The target is a cupin from Pseudonocardiales: MYTVTTDDQSQQQVDALPAEALAPFAEARATLEVAPWNGAPYHKHRPDSPMRALTFGPAGQGDIVYLILDDRRRVDMLVVVWLS

The starting binder is a nanobody, with each chain numbered sequentially: QVQLVESGGGLVQAGGSLRLSCAASGRTSSILLMGWFRQAPGKERDIVAAININGGSAYYADSVKGRFTISRDNAKNTVYLQMNSLKPEDTAVYYCNALLPGLGGRRLEESWGQGTQVTVSS

In silico complex, binder last:
Amino acid sequence: MYTVTTDDQSQQQVDALPAEALAPFAEARATLEVAPWNGAPYHKHRPDSPMRALTFGPAGQGDIVYLILDDRRRVDMLVVVWLS
Amino acid sequence: QVQLVESGGGLVQAGGSLRLSCAASGRTSSILLMGWFRQAPGKERDIVAAININGGSAYYADSVKGRFTISRDNAKNTVYLQMNSLKPEDTAVYYCNALLPGLGGRRLEESWGQGTQVTVSS
Repeated sequence: MYTVTTDDQSQQQVDALPAEALAPFAEARATLEVAPWNGAPYHKHRPDSPMRALTFGPAGQGDIVYLILDDRRRVDMLVVVWLS
Repeated sequence: QVQLVESGGGLVQAGGSLRLSCAASGRTSSILLMGWFRQAPGKERDIVAAININGGSAYYADSVKGRFTISRDNAKNTVYLQMNSLKPEDTAVYYCNALLPGLGGRRLEESWGQGTQVTVSS
């Protein structure tokens, strides 16, 4: 499993998530722990890039932009947004 | 919403250095991530480096790790790309990119600069 981390920016974004986003976010975080390569490439012309994006929420309300550090088995969440 | 202006490109000998700057204006407090992309003739635009504006986490493409450094000066709304040990294969137009919350039905939105040419001669 991968260790999922935040920086100050992404942690503030996580802390600001509304109650309705919390369960979908927990599901997305679990996906990143188990299968981070299943997200879409952030840049479509680099499908093998470790910079990825994952859409979450039952209506696709959320996005996580993240970086996979495969050699350290770590995922760094860079941006977390939810559009209510 | 956000305007990006790149500078610092030019002609340099292999092994040399350049520093690119990208100055942002407009809705700069909403910017979450800034980065540099490059496009060589006949190739697709490709990511080079990216940095979280408020968190400082940075990404580098494998081809530039150890040679290029992205940094930010939030007081000036500017990111920099320090390019050392330049090689002819680094020749490209370099574009600044910013990611911010979107308007309308979009959660995230990108803004792009016009690009600055970097030419590395052997």

All structures and changes in binding described here are predictions, not measurements.

The first variant combines N52Y with E110F and scores far below the starting sequence. In CDR2, Asn52 hydrogen-bonds to target Asp7, Gln9 and the backbone of Leu78, while Glu110 in CDR3 hydrogen-bonds to target Tyr42. With aromatic rings at both positions, the binder cannot be placed reliably. Their bulk may disrupt these polar contacts, though either substitution could be responsible.

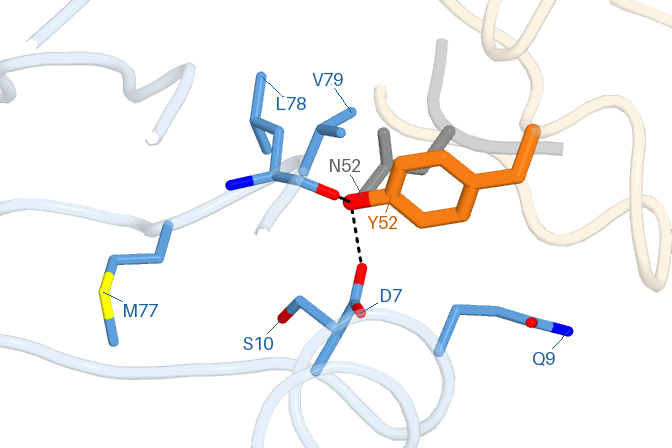
N52Y near target Asp7, Gln9 and Leu78, with the old side chain gray, the new one orange and target residues blue. The close-ups each come from a single predicted structure, whose polar contacts are dashed; the discussion ignores those that don't recur across predictions.

G56A with L99D underperforms in silico. Binder position 56 only grazes target Asp7 either way. In CDR3, Leu99 rests against target Tyr42, whereas Asp99 hydrogen-bonds to it, and binder Asn52 loses its bond to target Gln9. The new hydrogen bond may not repay the cost of putting a charge where a hydrophobic side chain sat.

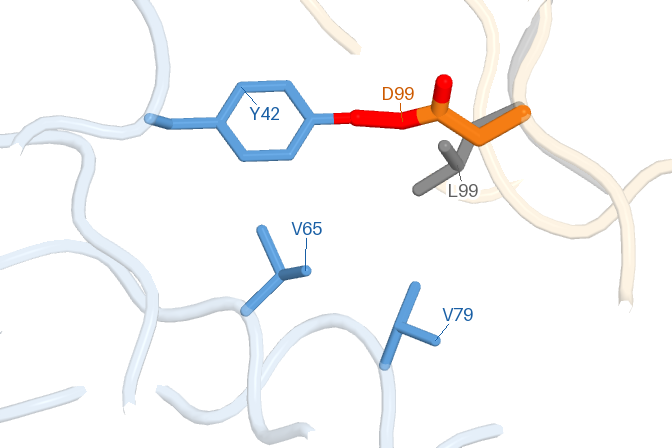
L99D beside target Tyr42, Val65 and Val79.

Pairing L32N with L99F is expected to reduce affinity sharply. Leu32 in CDR1 lies against target Val79 and makes a backbone hydrogen bond to target Gln9. Asparagine is probably a poor partner for valine, and phenylalanine may crowd target Tyr42, but there is no dependable pose to test either idea.

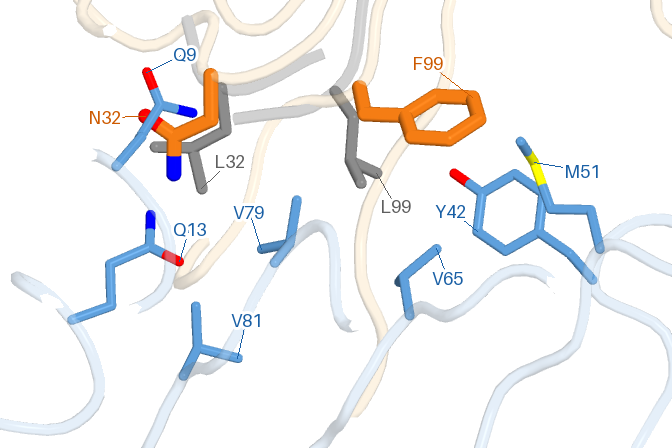
L32N and L99F with target Gln9, Tyr42 and Val79.

A variant carrying S57T and E110D outperforms the starting sequence in silico. Thr57 in CDR2 keeps serine's hydrogen bond to target Asp7 and adds packing against target Leu78, plausibly through its extra methyl group. The shorter Asp110 gives up the bond to target Tyr42. Nearby, binder Leu108 gains contact with target Leu83, while binder Arg107 loses its salt bridge to target Asp63. Neither substitution can be credited alone, and both enter the parent sequence, the best design so far.

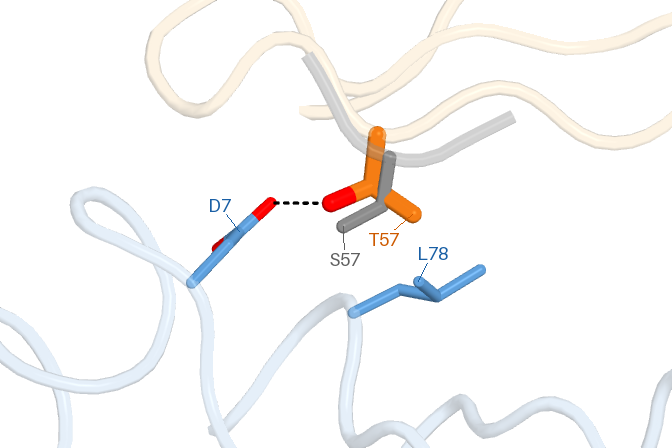
S57T next to target Asp7 and Leu78.

N52H plus L108V ranks far worse than this parent sequence. Histidine may not reproduce the hydrogen-bond geometry of binder Asn52, and valine has less reach than Leu108, which spans target Asp63, Val81 and Leu83. The modelled complex is too uncertain to show what either new residue does.

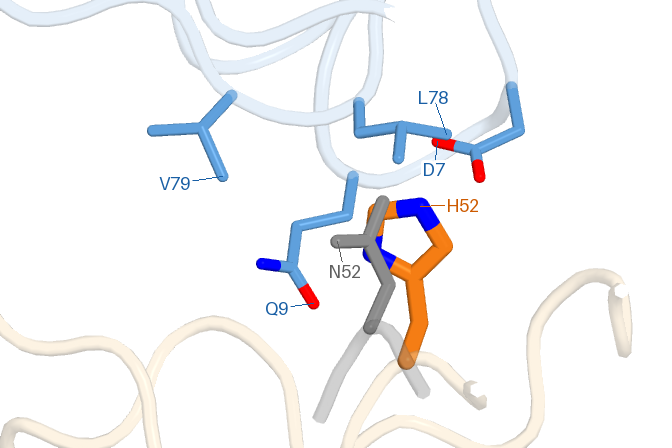
N52H among target Asp7, Gln9, Leu78 and Val79.

Together, L100Y and R107G in CDR3 are expected to hurt. Binder position 100 has no lasting target contact before or after, and Arg107 by now only brushes target Leu83, as does the glycine. Binder Leu108 loses its packing against Leu83, and framework Arg45 its backbone bond to target His43. Glycine may loosen the loop.

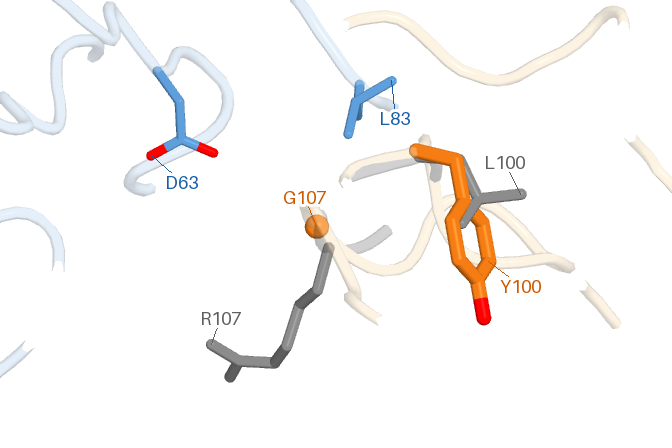
R107G and L100Y with target Asp63 and Leu83.

With I53Q and G55Q in CDR2, the binder scores below the parent sequence. Gln53 gains packing and a backbone hydrogen bond with target Gln9, while Gln55 makes no stable contact. However, binder Asn52 and Asn54 each lose a hydrogen bond to that same Gln9, so the gain seems to come at the expense of the existing network.

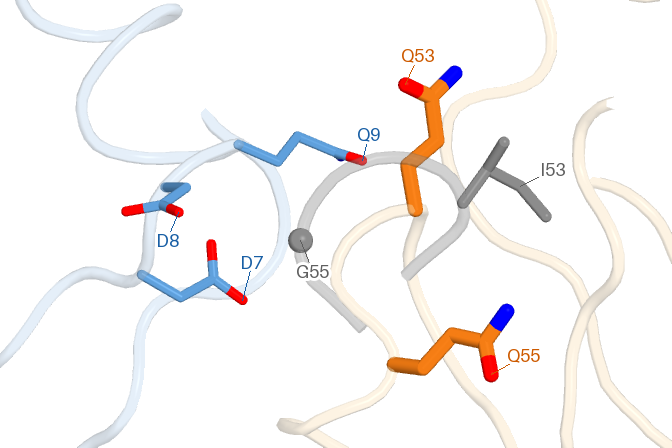
I53Q and G55Q near target Asp7, Asp8 and Gln9.

The CDR1 pair L32I and L33D underperforms badly in silico, leaving no trustworthy pose. In the parent sequence, Leu32 and Leu33 cover target Val79 and Met51. A carboxylate is probably costly on this nonpolar surface, and isoleucine's branching near the backbone may also fit poorly.

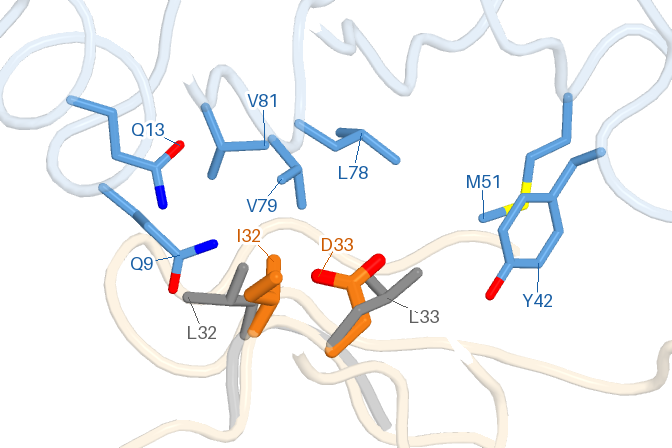
L32I and L33D, overlaid on the parent pose, near target Met51 and Val79.

Combining G55Q with T57K is expected to reduce affinity greatly. Gln55 now leans on target Asp8. Lys57 touches target Asp7 but, despite its complementary charge, lacks threonine's hydrogen bond to it and the contact with target Leu78. The whole binder shifts, suggesting that these long side chains do not fit the original arrangement.

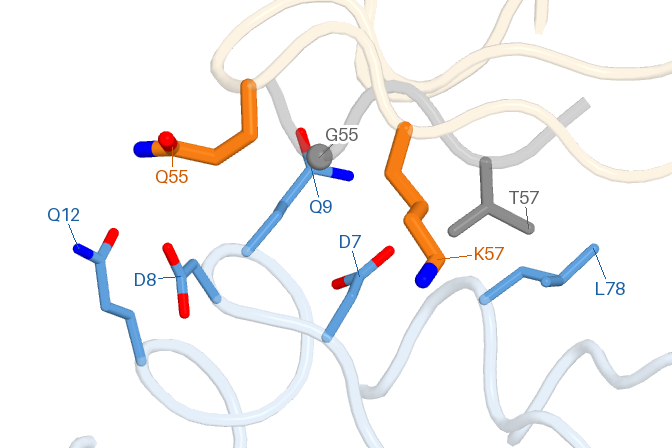
G55Q and T57K with target Asp7, Asp8 and Leu78.

The N52G and L103P variant ranks worse. Gly52 has no side chain to bond with target Asp7, Gln9 or the Leu78 backbone, and binder Asn54 and Thr57 lose their hydrogen bonds too. Asn52 may therefore help organize CDR2. Position 103 in CDR3 makes no persistent contact with either residue in place, though proline could act indirectly.

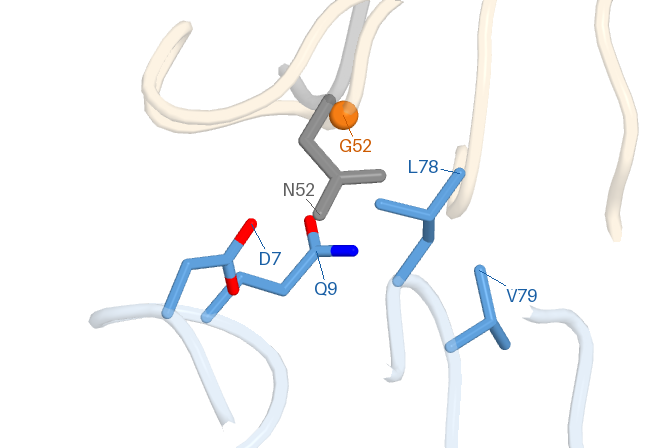
N52G beside target Asp7, Gln9 and Leu78.

G55Q, this time with R106S, scores far below the parent sequence. Gln55 presses against target Asp8 and Gln9, while binder Asn52 loses its hold on target Leu78 and binder Asn54 its backbone bond to Gln9. Position 106 in CDR3 stays at the edge, near target Leu83. Glutamine at 55 has now fared poorly with three different partners, which suggests that it disturbs the loop.

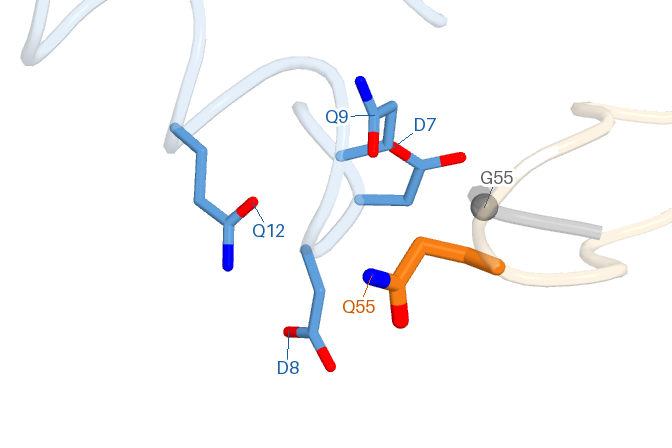
G55Q near target Asp7, Asp8, Gln9 and Gln12.

Introducing N97G and L99F is expected to hurt considerably. Both CDR3 positions face target Tyr42, Asn97 loosely and Leu99 closely, and the variant has no reliable binding geometry. As in the earlier L99F variant, the ring may be too large, although glycine could also destabilize the base of the loop.

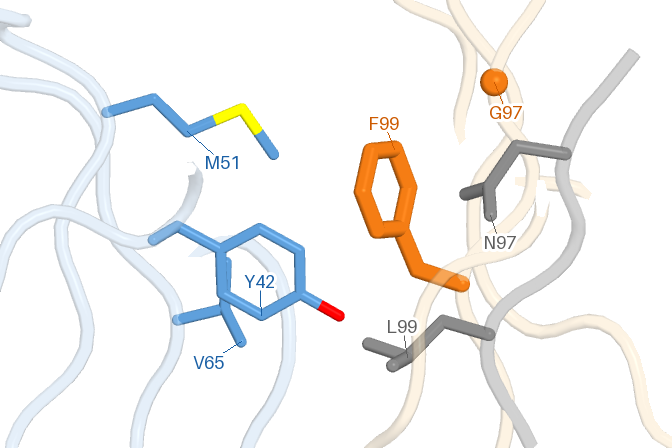
L99F and N97G with target Tyr42, Met51 and Val65.

L32V with R107L underperforms the parent sequence in silico. Val32 preserves the contacts with target Gln9 and Val79, and Leu107 adds packing against target Gln61, Gly62, Asp63 and Leu83. Binder Leu108 loses its own contact with Leu83, but otherwise the contacts do little to explain the result.

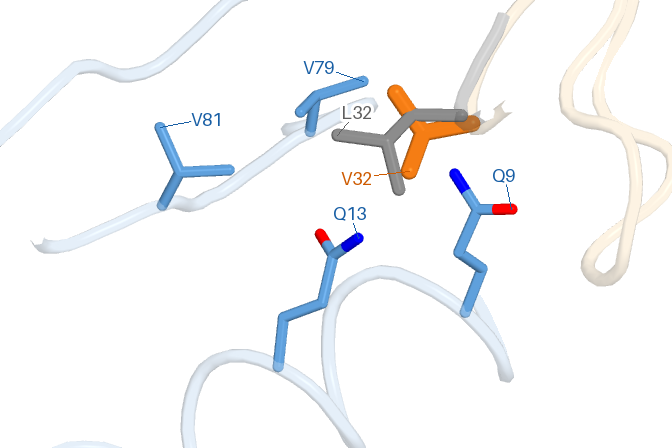
L32V beside target Gln9, Val79 and Val81.

Substituting I53S and G55N gives a variant that ranks far worse. In the parent sequence, Ile53 skims target Gln9, and Gly55 skims target Asp7, Asp8 and Gln9. No credible pose emerges for the variant. An amide at 55 may again be too bulky, or Ile53 may help support the loop's shape.

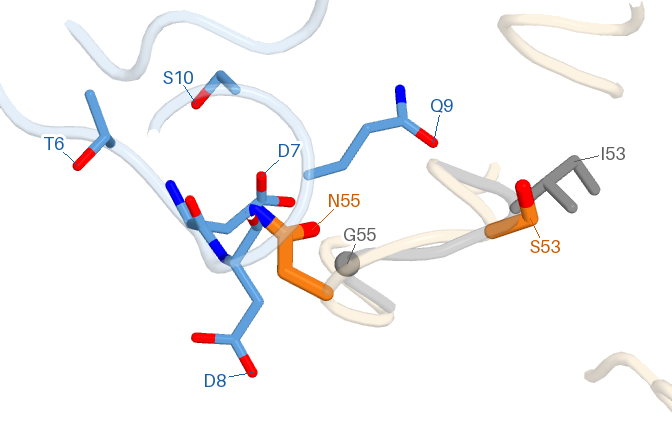
G55N and I53S, overlaid on the parent pose, near target Asp7, Asp8 and Gln9.

I53G and D110E together score about level with the parent sequence, which is retained. Gly53 gains a backbone hydrogen bond to target Gln9 as binder Asn52 and Asn54 each lose a bond to it. Added CDR1 packing against target Val81 and Tyr42 may help balance that trade. Glu110, like aspartate, hardly reaches Tyr42.

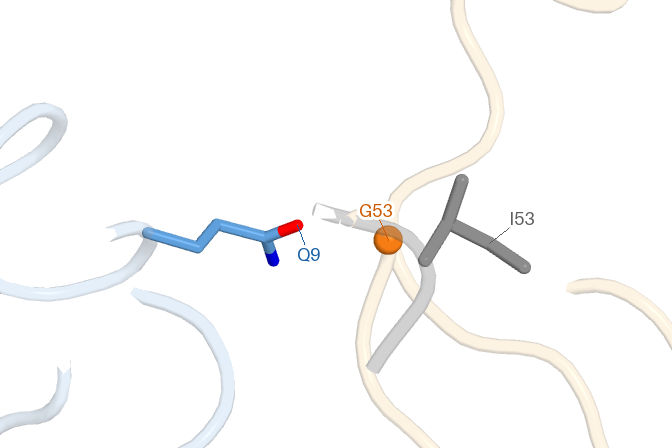
I53G next to target Gln9.

G55S paired with L100Y is expected to enhance affinity. Where Gly55 made only glancing contact, Ser55 hydrogen-bonds to target Asp7, packs against target Gln9 and bonds to it through the backbone. A small hydroxyl side chain seems to fit where the amides did not. Binder Leu33 also moves from target Met51 to Leu78 and Val79, and framework Phe37 from target His43 to Tyr42. Tyr100 has no steady partner, so the contacts point toward Ser55, although its effect is not isolated. Both substitutions join the parent sequence.

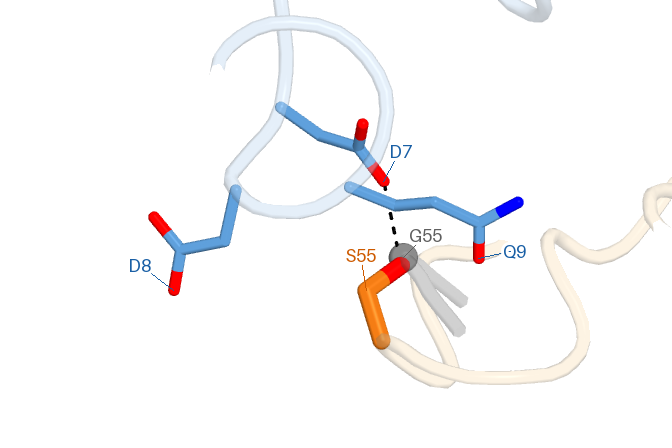
G55S with target Asp7, Asp8 and Gln9.

A58G with L103P ranks about the same as the updated parent sequence and is not kept. Neither position, in CDR2 and CDR3 respectively, holds a target contact before or after. Binder Leu99 loses packing against target Val65 and Val79 without an evident penalty.

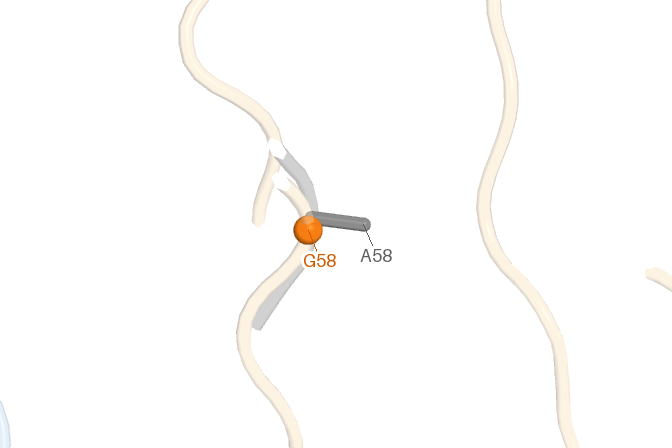
A58G, with no target residue close enough to draw.

The L108V and D110E variant scores far below the parent sequence and cannot be positioned with confidence. Leu108 had covered target Asp63, Val81 and Leu83, whereas Asp110 scarcely met target Tyr42. Because D110E was tolerated alongside I53G and both L108V variants fare badly, the shortened side chain at 108 is the likelier cause.

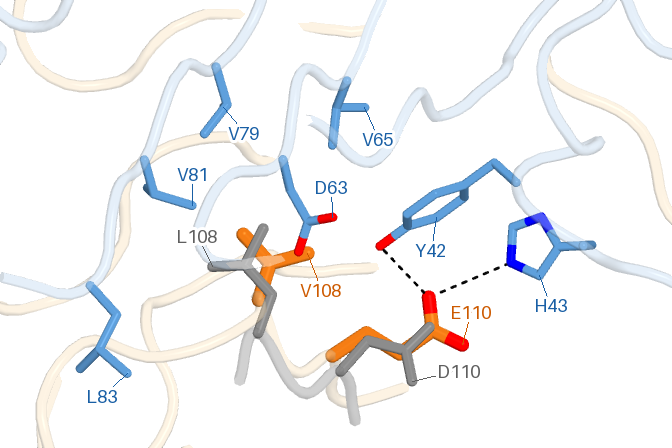
L108V and D110E with target Tyr42, Asp63, Val81 and Leu83.

The best design carries G55S, S57T, L100Y and E110D, has a confidently predicted interface and far outperforms the start in silico: QVQLVESGGGLVQAGGSLRLSCAASGRTSSILLMGWFRQAPGKERDIVAAININSGTAYYADSVKGRFTISRDNAKNTVYLQMNSLKPEDTAVYYCNALYPGLGGRRLEDSWGQGTQVTVSS

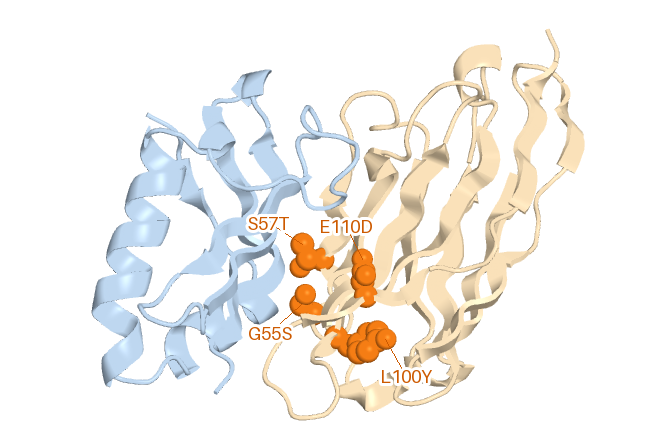
The final complex, with the target pale blue, the binder pale orange and side chains that differ from the start as orange spheres.

Against this target, the predictions favor compact polar side chains in CDR2. Binder Asn52, Ser55 and Thr57 all hydrogen-bond to target Asp7, Asn52 also bonds to the backbone of target Leu78, and the binder backbone at 32 and 53 to 55 engages target Gln9.

On the nonpolar strands they favor leucine: binder Leu32 and Leu33 over the patch formed by target Leu78 and Val79, Leu99 against target Tyr42, Val65 and Val79, and Leu108 against target Val81 and Leu83. The framework, never varied here, adds Phe37 and Ile47 against target Met51 and a salt bridge from Asp46 to target Arg46.

Since the substitutions come in pairs, what to avoid in the binder is inferred. The predictions argue against replacing Asn52, placing amides at 55 or lysine at 57, putting aspartate at 33 or 99, enlarging Leu99 to phenylalanine, and reshaping Leu32 or Leu108. They favor small additions that extend the CDR2 network while leaving the interface leucines in place.